The target was a bacterial restriction endonuclease, possibly a single domain of it.

Target sequence: MTYDNFKNSLNGRIFGDDLNYEILETVLKNPKRYIGLFRITNAKTKLIQNLTQSCEIKFGDFLEEILTKYIEEMGYKNLEKNIGKDEKGKMLSADQVFEKDDKIYLIEQKVRDDHDSTKKRGQYANLIKKIHCLKTNFPNKKINASMWFSDDGLKKNKNYYLEEISLNTDKDVEISLFYGKEIFKILFNREDIWNELVTHLKQNKAERSNEILSIPDFDTSDEILKALHKLKVKCPKLIKELTSNKPDFVEIRKELFPTGKNLQGL

Starting nanobody, numbered sequentially like the target: DVQLVESGGGVVQPGGSLRLSCVASGYTFSSYAMGWYRQAPGKEREKVAHISFSGRTNYADSAKGRFTISRDESKNTVYLQMNSLRPEDTAAYYCRAVNAQTSRSYWGQGTLVTVSS

Predicted complex (target, then binder):
Amino acid sequence: MTYDNFKNSLNGRIFGDDLNYEILETVLKNPKRYIGLFRITNAKTKLIQNLTQSCEIKFGDFLEEILTKYIEEMGYKNLEKNIGKDEKGKMLSADQVFEKDDKIYLIEQKVRDDHDSTKKRGQYANLIKKIHCLKTNFPNKKINASMWFSDDGLKKNKNYYLEEISLNTDKDVEISLFYGKEIFKILFNREDIWNELVTHLKQNKAERSNEILSIPDFDTSDEILKALHKLKVKCPKLIKELTSNKPDFVEIRKELFPTGKNLQGL
Amino acid sequence: DVQLVESGGGVVQPGGSLRLSCVASGYTFSSYAMGWYRQAPGKEREKVAHISFSGRTNYADSAKGRFTISRDESKNTVYLQMNSLRPEDTAAYYCRAVNAQTSRSYWGQGTLVTVSS
């Protein structure tokens, strides 16, 4: 895909117009997290921390979506990602599930392999649950399941996953572990797609190299004023609380709306 | 290609011992997990023992305390030491090498073990 299409998808996902609404809603739903005597920094500092974490989560979601598109471009048929229920009735969703040549493919993806001991076992157990579900749905087809970590800079649990994979004896199931480009080279035989992805990511990051993550001024910016009006329509209870005499909201207004300019007419 | 050659099978009395060997070639031995499986006439092939590339071992309940799997990196060889053999241990024994990254596996031709009084 072109860099322009890649860039528009990435930026719309992570840095889109709904960001200001989401920030505002987050603060107003839990004002105590941003105020109080035992918080030495202002509410904006806490918000920047939360925003950074939210951007990284959205980036993981973007990578899942972009890989789904590349899978189709590589000539595979994407399947329904809701693959059924586990033993307890919980819905199971695959990150990627697709088919070619009478084979079913499953990819479970994360950005980094930095999980602690509890999460690594849970991650592999979840892969096995999804394989079992696919075997039930496609009893006459072979399954190729992969665990993929897109950032190969951290391989904390590599030996654990390799040991678990080596215990597989089911002749109708292949289970693989991939880091970074390995999945494109070994599974897809399309290392050119990995090189394109890396080139686009590098270009997007270079275009943002001087960016300091910031939040518009809550008190005076037009961006926050628009978000407040959107919130008034979608969740008027939160606007009523923001303008109330409740102590938490009085303090939030002192910190984030000190002149009250954007609160006029609400 | 990966090639596996088993040896050390034979006929032994109940309570006796045998040591099976599996010599591997055509790959980097340290990148593979190794295992022993057995198949008695009319039965399905079953795991006996497994040793990971890091040396961790796992045994079937029927083998625990009697059998020991080991690997020698310098000889590209995996062993199965079988002690206190019983008639129900009579089977063809197969060596398995597993590519831990992809779970692809390779099998040897097998070696026959007969435990008879």
């Amino acid at each position: 895909m072109t860099y322009d299409n890649f860039k528009n998808s990435l930026n719309g996902r992570i840095f889109g117009d709904d960001l200001n609404y989401e920030i505002l809603e987050t603060v107003l739903k839990n004002p105590k997290r941003y105020i109080g005597l035992f918080r030495i920094t202002n509410a904006k500092t806490k918000l920047i921390q939360n925003l950074t974490q939210s951007c990284e989560i959205k980036f993981g979601d973007f990578l899942e979506e972009i890989l789904t598109k590349y899978i189709e471009e590589m000539g595979y048929k994407n399947l329904e990602k809701n693959i059924g229920k586990d033993e307890k009735g919980k819905m199971l969703s695959a990150d990627q599930v697709f088919e070619k040549d009478d084979k079913i493919y499953l990819i479970e993806q994360k950005v980094r392999d930095d999980h602690d001991s509890t999460k690594k076992r849970g991650q592999y157990a979840n892969l096995i649950k999804k394989i079992h579900c696919l075997k039930t749905n496609f009893p006459n087809k072979k399954i190729n399941a992969s665990m993929w970590f897109s950032d190969d800079g951290l391989k904390k649990n590599k030996n654990y996953y390799l040991e678990e994979i080596s215990l597989n004896t089911d002749k109708d199931v292949e289970i693989s572990l991939f880091y970074g480009k390995e999945i494109f080279k070994i599974l897809f035989n399309r290392e050119d797609i990995w090189n394109e992805l890396v080139t686009h990511l590098k270009q997007n990051k270079a275009e943002r190299s001087n960016e300091i993550l910031s939040i518009p001024d809550f008190d005076t910016s037009d961006e926050i004023l628009k978000a407040l009006h959107k919130l008034k329509v979608k969740c008027p209870k939160l606007i009523k609380e923001l303008t109330s005499n409740k102590p938490d909201f009085v303090e939030i207004r002192k910190e984030l709306f000190p002149t009250g300019k954007n609160l006029q007419g609400l | 290609d990966v090639q596996l050659v088993e040896s050390g099978g034979g006929v032994v009395q109940p309570g006796g011992s045998l040591r099976l060997s599996c010599v591997a070639s055509g790959y980097t031995f340290s990148s593979y997990a190794m295992g022993w499986y057995r198949q008695a006439p009319g039965k399905e092939r079953e795991k006996v023992a497994h040793i990971s590339f890091s040396g961790r071992t796992n045994y079937a309940d029927s083998a625990k305390g009697r059998f020991t799997i080991s690997r020698d990196e310098s000889k590209n060889t995996v062993y199965l030491q079988m002690n206190s053999l019983r008639p129900e241990d009579t089977a063809a024994y197969y060596c398995r090498a597993v590519n831990a990254q992809t779970s692809r596996s390779y099998w040897g031709q097998g070696t026959l073990v007969t435990v008879s009084s």

All structures and binding effects described here were computed, and none was measured.

In trial 1, Val98→Gly in CDR3 ranked higher than the starting design and became the parent, the running best on which further mutations were made. Valine had rested against the target's helical Ser166, which glycine only grazed. Binder Ser54 gained a backbone hydrogen bond to target Glu163, and binder Arg96 met target Leu167. In exchange, binder His50 stopped packing against Ser166, and binder Gln101 lost its backbone pairing with target Leu177 and its bond to target Glu182. Removing the branched side chain may have let the binder settle differently against the helix.

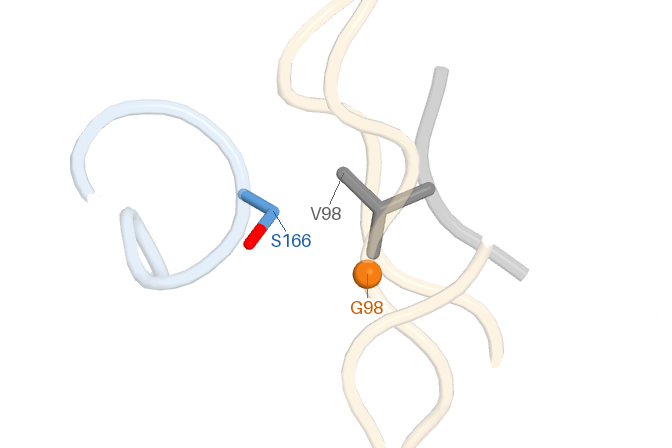
Val98→Gly beside target Ser166, with the old side chain in gray, the new one in orange and target residues in blue. Here and below, any dashes link polar atoms that lie close in one sampled model; the text counts only contacts that most of the models share.

Trial 2 made Ser54→Leu in CDR2, which outperformed the parent in silico and was carried forward. Serine had hydrogen-bonded to the target's Glu163 through both side chain and backbone, whereas leucine lay against target Asn159 and Glu163. Binder Ser103 gained a backbone hydrogen bond to target Asn168, while framework Tyr37 lost contact with target Thr169. Even polar residues offer carbon atoms to pack against, and covering them may have been worth more than serine's bonds.

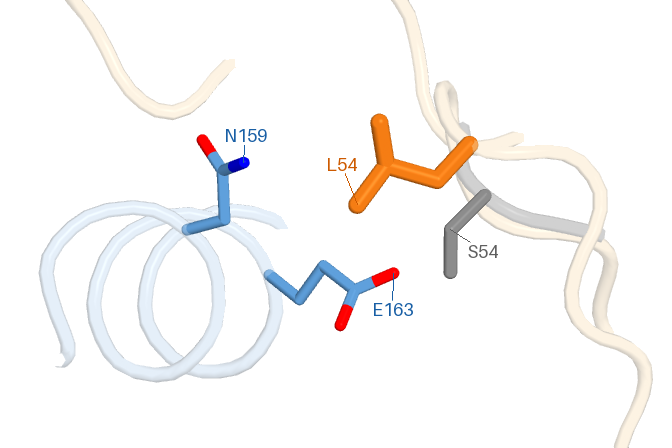
Ser54→Leu with target Asn159 and Glu163.

Trial 3 combined Phe53→Thr in CDR2 with Gly98→Tyr and Arg104→Ser in CDR3, and ranked far lower than the parent. Phe53 had covered the target's Leu162 and Glu163, Gly98 had brushed target Ser166, and Arg104 had no consistent partner. The variant could not be placed reliably on the target. Lost hydrophobic contact at 53 or crowding at 98 could have been responsible, but the effects were inseparable.

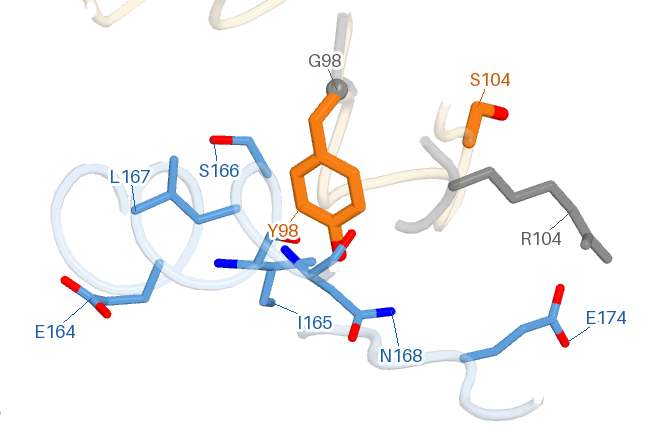
Gly98→Tyr and Arg104→Ser overlaid on the parent's pose, near target Glu164 to Asn168 and Glu174.

Ser103→Val, in trial 4, was predicted to be strongly deleterious. This CDR3 serine had nestled against the target's strand residue Ile175 and hydrogen-bonded to its backbone, while its own backbone bonded to target Asn168. No dependable binding geometry emerged for the variant. Valine is only modestly larger but is branched and has no hydroxyl, suggesting that the site needed serine's hydrogen bond, its compactness or both.

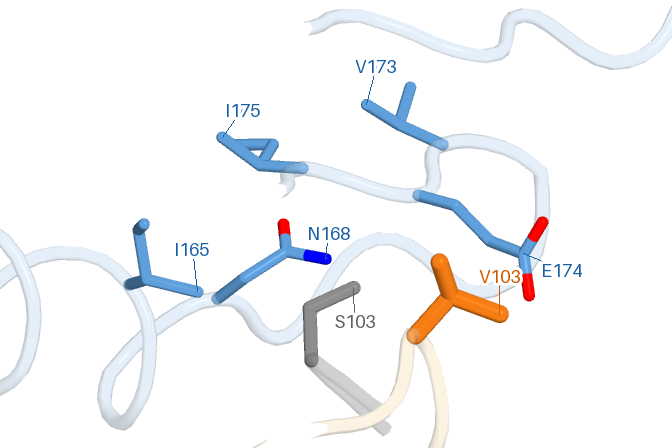
Ser103→Val overlaid on the parent's pose, with target Ile165, Asn168 and Val173 to Ile175.

In trial 5, Phe53→Leu underperformed the parent in silico by a wide margin. The ring had lain across Leu162 and Glu163 on the target's helix, and with leucine the binder's placement became uncertain. Leucine kept the hydrophobic character, but its smaller, nonplanar side chain may have been a poor substitute in this parent's arrangement.

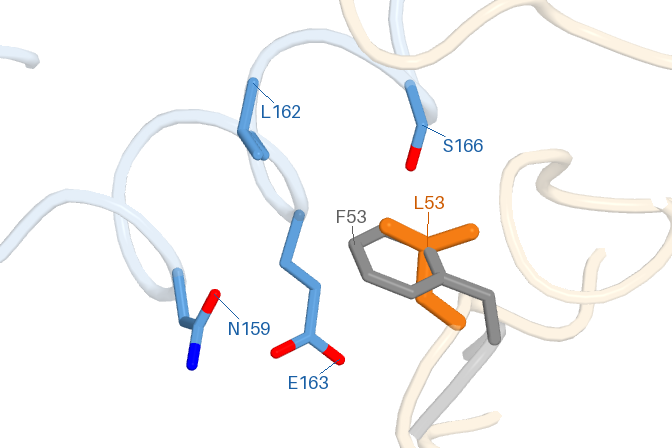
Phe53→Leu with target Asn159, Leu162, Glu163 and Ser166.

Trial 6 tested Ser103→Leu, which ranked far lower than the parent and yielded no trustworthy model of the complex. Leucine could not reproduce the hydroxyl's bond to the backbone of target Ile175. Unlike valine, it branches farther from the main chain, so the shared result suggested that close branching alone was not the problem.

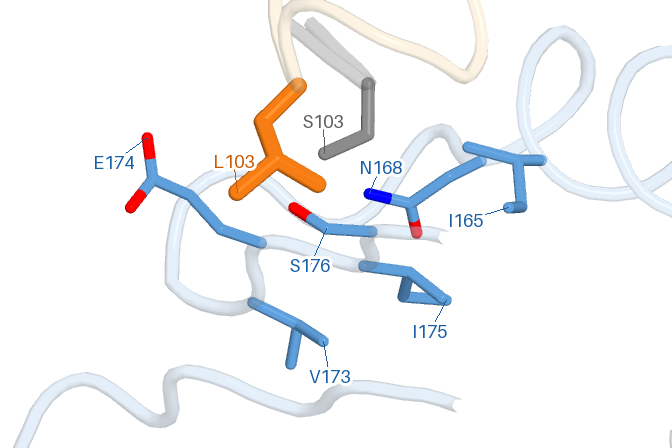
Ser103→Leu overlaid on the parent's pose, with target Ile165, Asn168 and Val173 to Ser176.

Trial 7 lengthened a CDR2 side chain with Asn58→Gln, and the mutation was predicted to be deleterious. Neither amide made lasting contact with the target, so the contacts did not explain the drop.

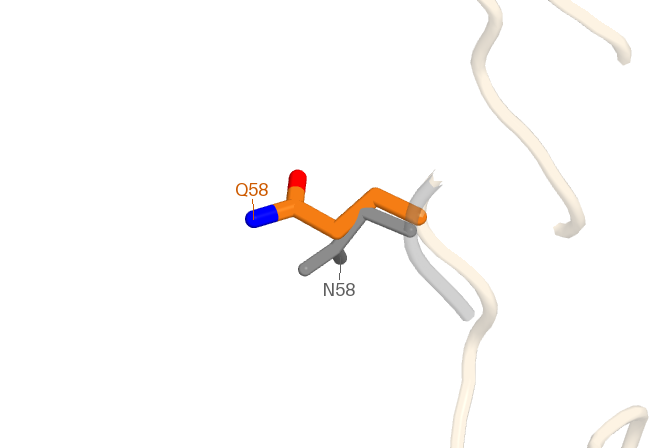
Asn58→Gln, with no target residue near enough to be drawn.

With Ser103→Arg in trial 8, the design underperformed heavily in silico, and its position on the target was unresolved. Arginine can donate hydrogen bonds, and the target's Glu174 offered a nearby negative charge, but its donors sit at the end of a long chain. Together with valine and leucine, it pointed to a need for a short polar group close to the backbone of target Ile175.

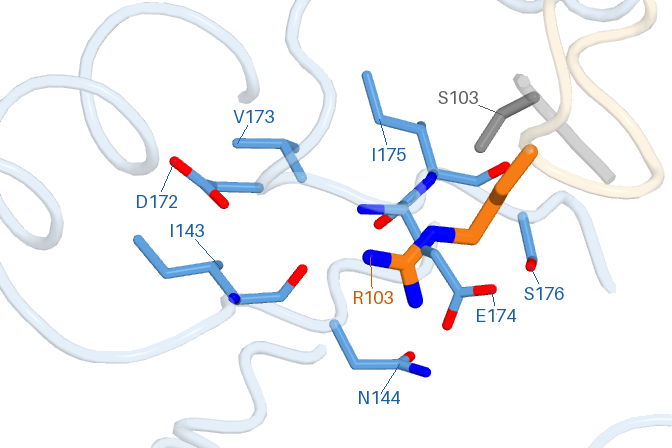
Ser103→Arg overlaid on the parent's pose, with target Ile143, Asn144 and Asp172 to Ser176.

Trial 9 introduced Ala33→Arg in CDR1 with Arg104→Tyr and Ser105→Glu in CDR3, a set that ranked far lower than the parent. Ala33 had lightly touched the target's Ser166, Ser105 had hydrogen-bonded to the backbone of target Asn168, and Arg104 had made no persistent contact. No credible arrangement was found for the variant. Arginine might have crowded the helix, and glutamate could not replace serine as a donor, but neither explanation was isolated.

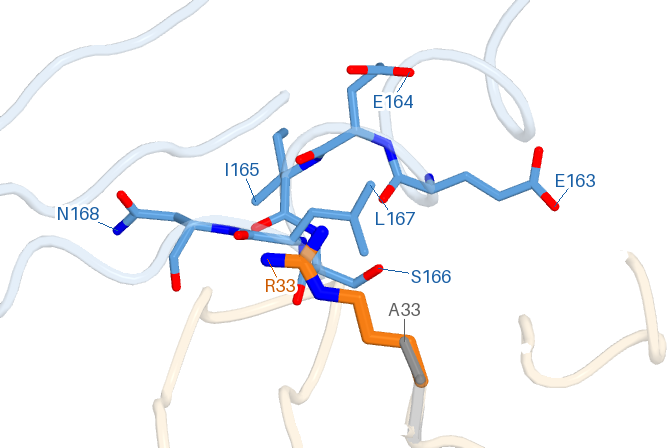
Ala33→Arg overlaid on the parent's pose, facing target Glu163 to Asn168.

The mutation in trial 10, Gly98→Gln, was predicted to be highly deleterious. Glycine had only skimmed the target's Ser166, and the glutamine variant had no well-defined docking position. With the rest of this parent unchanged, there may have been too little room for a side chain, or the loop may have relied on glycine's flexibility.

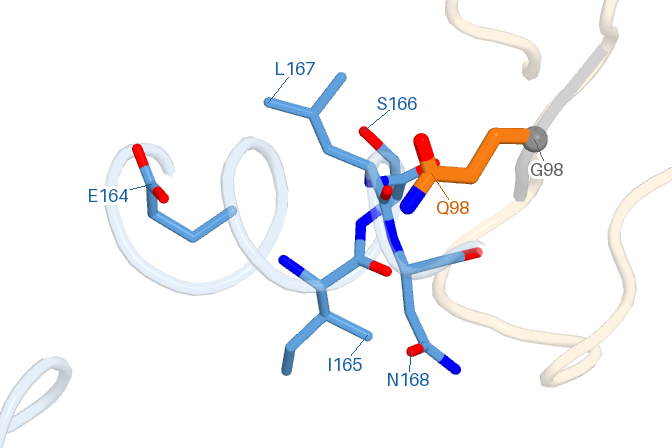
Gly98→Gln overlaid on the parent's pose, facing target Glu164 to Asn168.

In trial 11, Ser105→Gln ranked much lower than the parent and left the binding geometry in doubt. Serine had bonded to the backbone of Asn168, in the target loop that follows the helix. Glutamine is also a hydrogen-bond donor, but its longer reach may have put the amide in the wrong place for that bond.

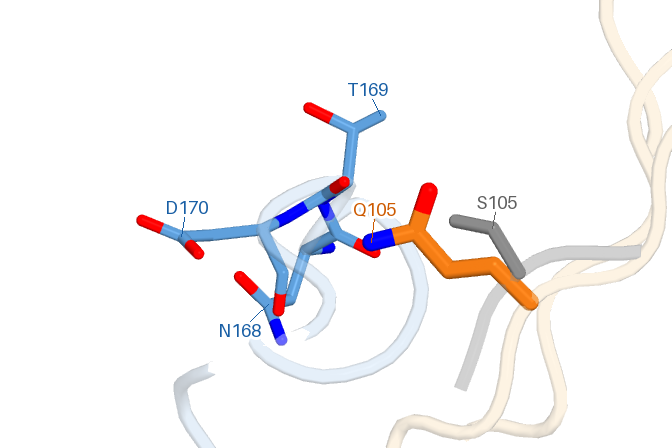
Ser105→Gln overlaid on the parent's pose, with target Asn168, Thr169 and Asp170.

Trial 12 joined Phe53→Leu with the CDR3 mutations Gly98→Lys and Asn99→Leu; the variant greatly outperformed the parent in silico and replaced it. The binder shifted on the target. Where phenylalanine had covered target Leu162 and Glu163, Leu53 lay against Leu162 and Ser166, and its backbone hydrogen-bonded to Glu163 and Ser166. Lys98 reached the backbone of target Asn168 with a hydrogen bond that glycine had not made. Leu99 gave up asparagine's faint contact with Ser166 and found no regular partner.

Elsewhere, binder Ala33 settled against target Ser166, and framework Lys47 both touched and hydrogen-bonded to target Thr169. Binder Ser52 stopped packing against target Glu163, Leu54 left target Asn159, and Arg96 lost a bond to the backbone of target Ser166. Since Phe53→Leu alone had ranked far lower, its effect evidently depended on the accompanying mutations. The shift may have accommodated both Leu53 and a long side chain at 98, but no single mutation could be credited.

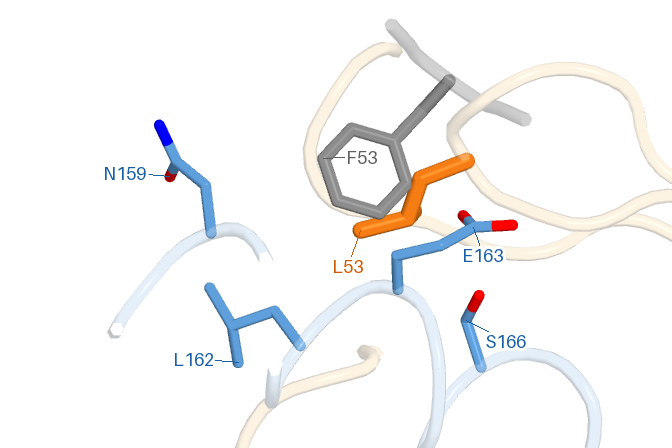
Phe53→Leu as modelled in trial 12, with target Asn159, Leu162, Glu163 and Ser166.

Trial 13 changed CDR2 with Ser52→Asn, Leu53→His and Arg56→Tyr, which together were predicted to be severely deleterious. In the new parent, Ser52 hydrogen-bonded to the target's Glu163 and lay against its Ser166 and Leu167, while Leu53 covered target Leu162 and Ser166. Arg56 formed salt bridges with target Glu163 and Glu164. The variant could not be docked convincingly. It had altered size, polarity and charge along the helix at once, so the cause remained open.

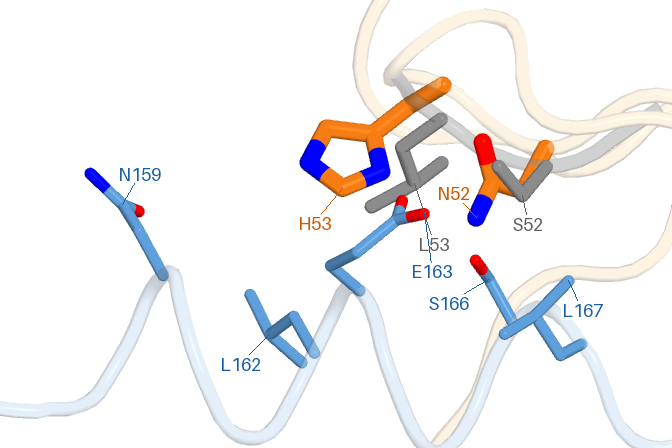
Leu53→His and Ser52→Asn overlaid on the parent's pose, with target Asn159, Leu162, Glu163, Ser166 and Leu167.

Arg56→Leu, made alone in trial 14, ranked far lower than the parent and gave no reliable complex. Arginine had rested along the target's Glu163 and Leu167 while pairing its charge with Glu163 and Glu164. Leucine could offer a hydrophobic surface but no charge and less reach, which suggested that the salt bridges were important on this acidic stretch of helix.

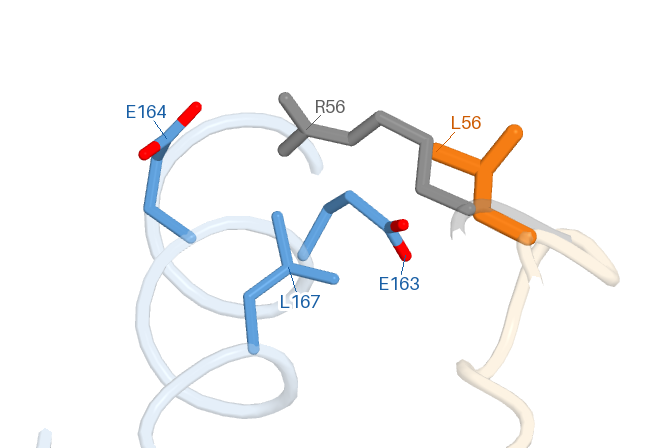
Arg56→Leu with target Glu163, Glu164 and Leu167.

In trial 15, Arg56→Gly, Gln101→Leu and Ser103→Phe together underperformed markedly in silico, leaving the binder's position unsettled. Besides Arg56's salt bridges, the parent had CDR3 Gln101 paired backbone to backbone with target Leu177, its side chain bonding to that residue's backbone and to target Glu182. Ser103 touched target Glu174 and bonded to the backbone of target Ile175. None of the replacements could supply those polar side-chain interactions. The result agreed with earlier trials at 56 and 103 but did not establish the contribution of Gln101.

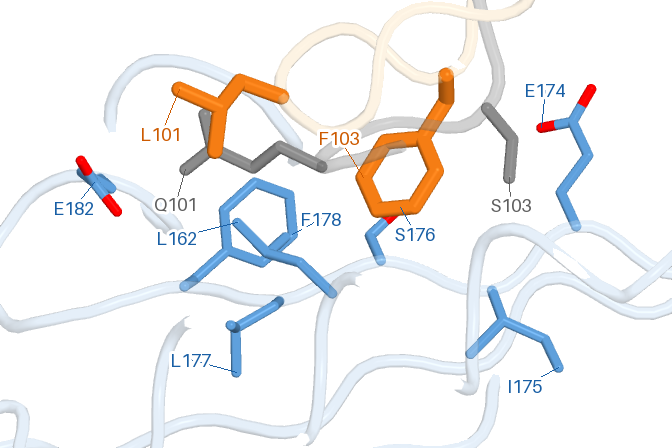
Gln101→Leu and Ser103→Phe overlaid on the parent's pose, with target Leu162, Glu174 to Phe178 and Glu182.

Trial 16 enlarged a CDR3 residue with Ala100→Ile and ranked far lower than the parent. Alanine had touched only the target's Leu162, while isoleucine also reached target Ile165 and Ser166. Neighbouring binder Gln101, however, lost its backbone pairing with target Leu177. The added bulk may have pushed the loop away from the strand, at a cost that the extra packing did not repay.

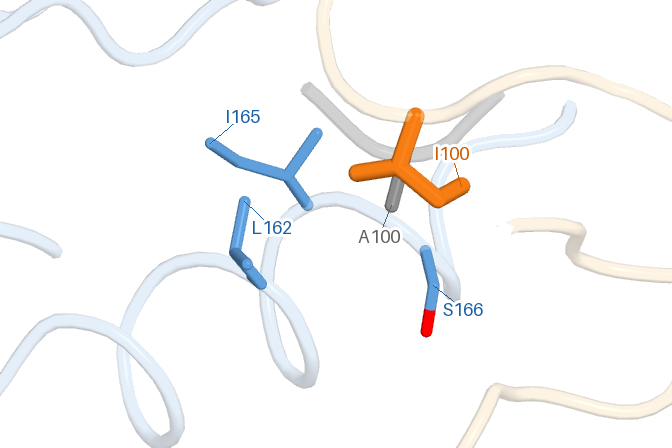
Ala100→Ile with target Leu162, Ile165 and Ser166.

Leu54→Lys, in trial 17, was predicted to be roughly neutral, and the parent was retained. Both residues lay against the target's Glu163 and hydrogen-bonded to it through their backbones. Lysine formed no salt bridge despite the opposite charges, so its aliphatic stem probably just stood in for leucine.

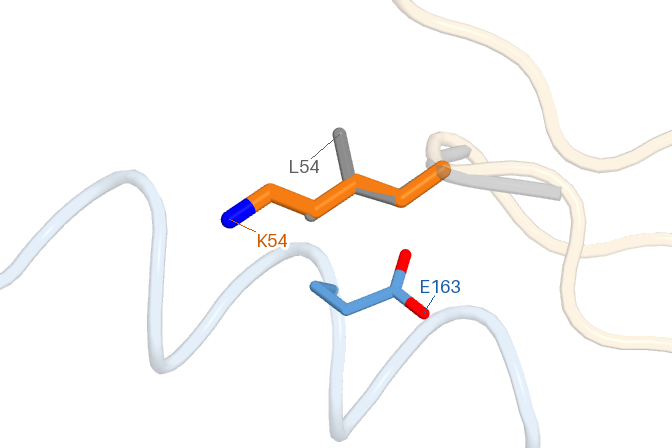
Leu54→Lys beside target Glu163.

The best design overall came from trial 12. It differed from the start by Phe53→Leu, Ser54→Leu, Val98→Lys (by way of glycine) and Asn99→Leu, ranked far higher, and had a confidently predicted interface.

Final sequence: DVQLVESGGGVVQPGGSLRLSCVASGYTFSSYAMGWYRQAPGKEREKVAHISLLGRTNYADSAKGRFTISRDESKNTVYLQMNSLRPEDTAAYYCRAKLAQTSRSYWGQGTLVTVSS

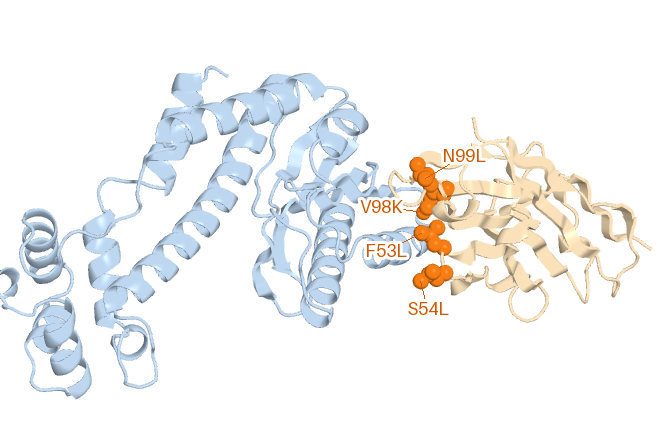
The final complex, with the target in pale blue, the binder in pale orange and side chains that differ from the start as orange spheres.

The predictions favored a binder that held the target's Leu162–Leu167 helix with CDR2 and reached the following loop and strand with CDR3. At the helix, they favored a long, positive side chain at binder position 56, with arginine bridging target Glu163 and Glu164. Position 54 accepted leucine or lysine, each offering a carbon chain to Glu163. Leu53 over target Leu162 and Ser166 was favored only in the company of Lys98 and Leu99, so those residues were best kept as a set. Binder Ala33, His50 and Ser52 completed the helix contact, and Lys47 and Lys98 bonded to the target loop at Thr169 and Asn168, though their individual contributions were not isolated.

Toward the strand, the predictions favored a small alanine at binder position 100, preserving Gln101's backbone pairing with target Leu177, and a short hydroxyl side chain at 103 for the backbone of target Ile175. They weighed against removing the charge at 56, adding bulk at 100 and placing hydrophobic or long side chains at 103. In the earlier pose, they also disfavored glutamine at 58, 98 or 105, and leucine at 53 without its companion mutations.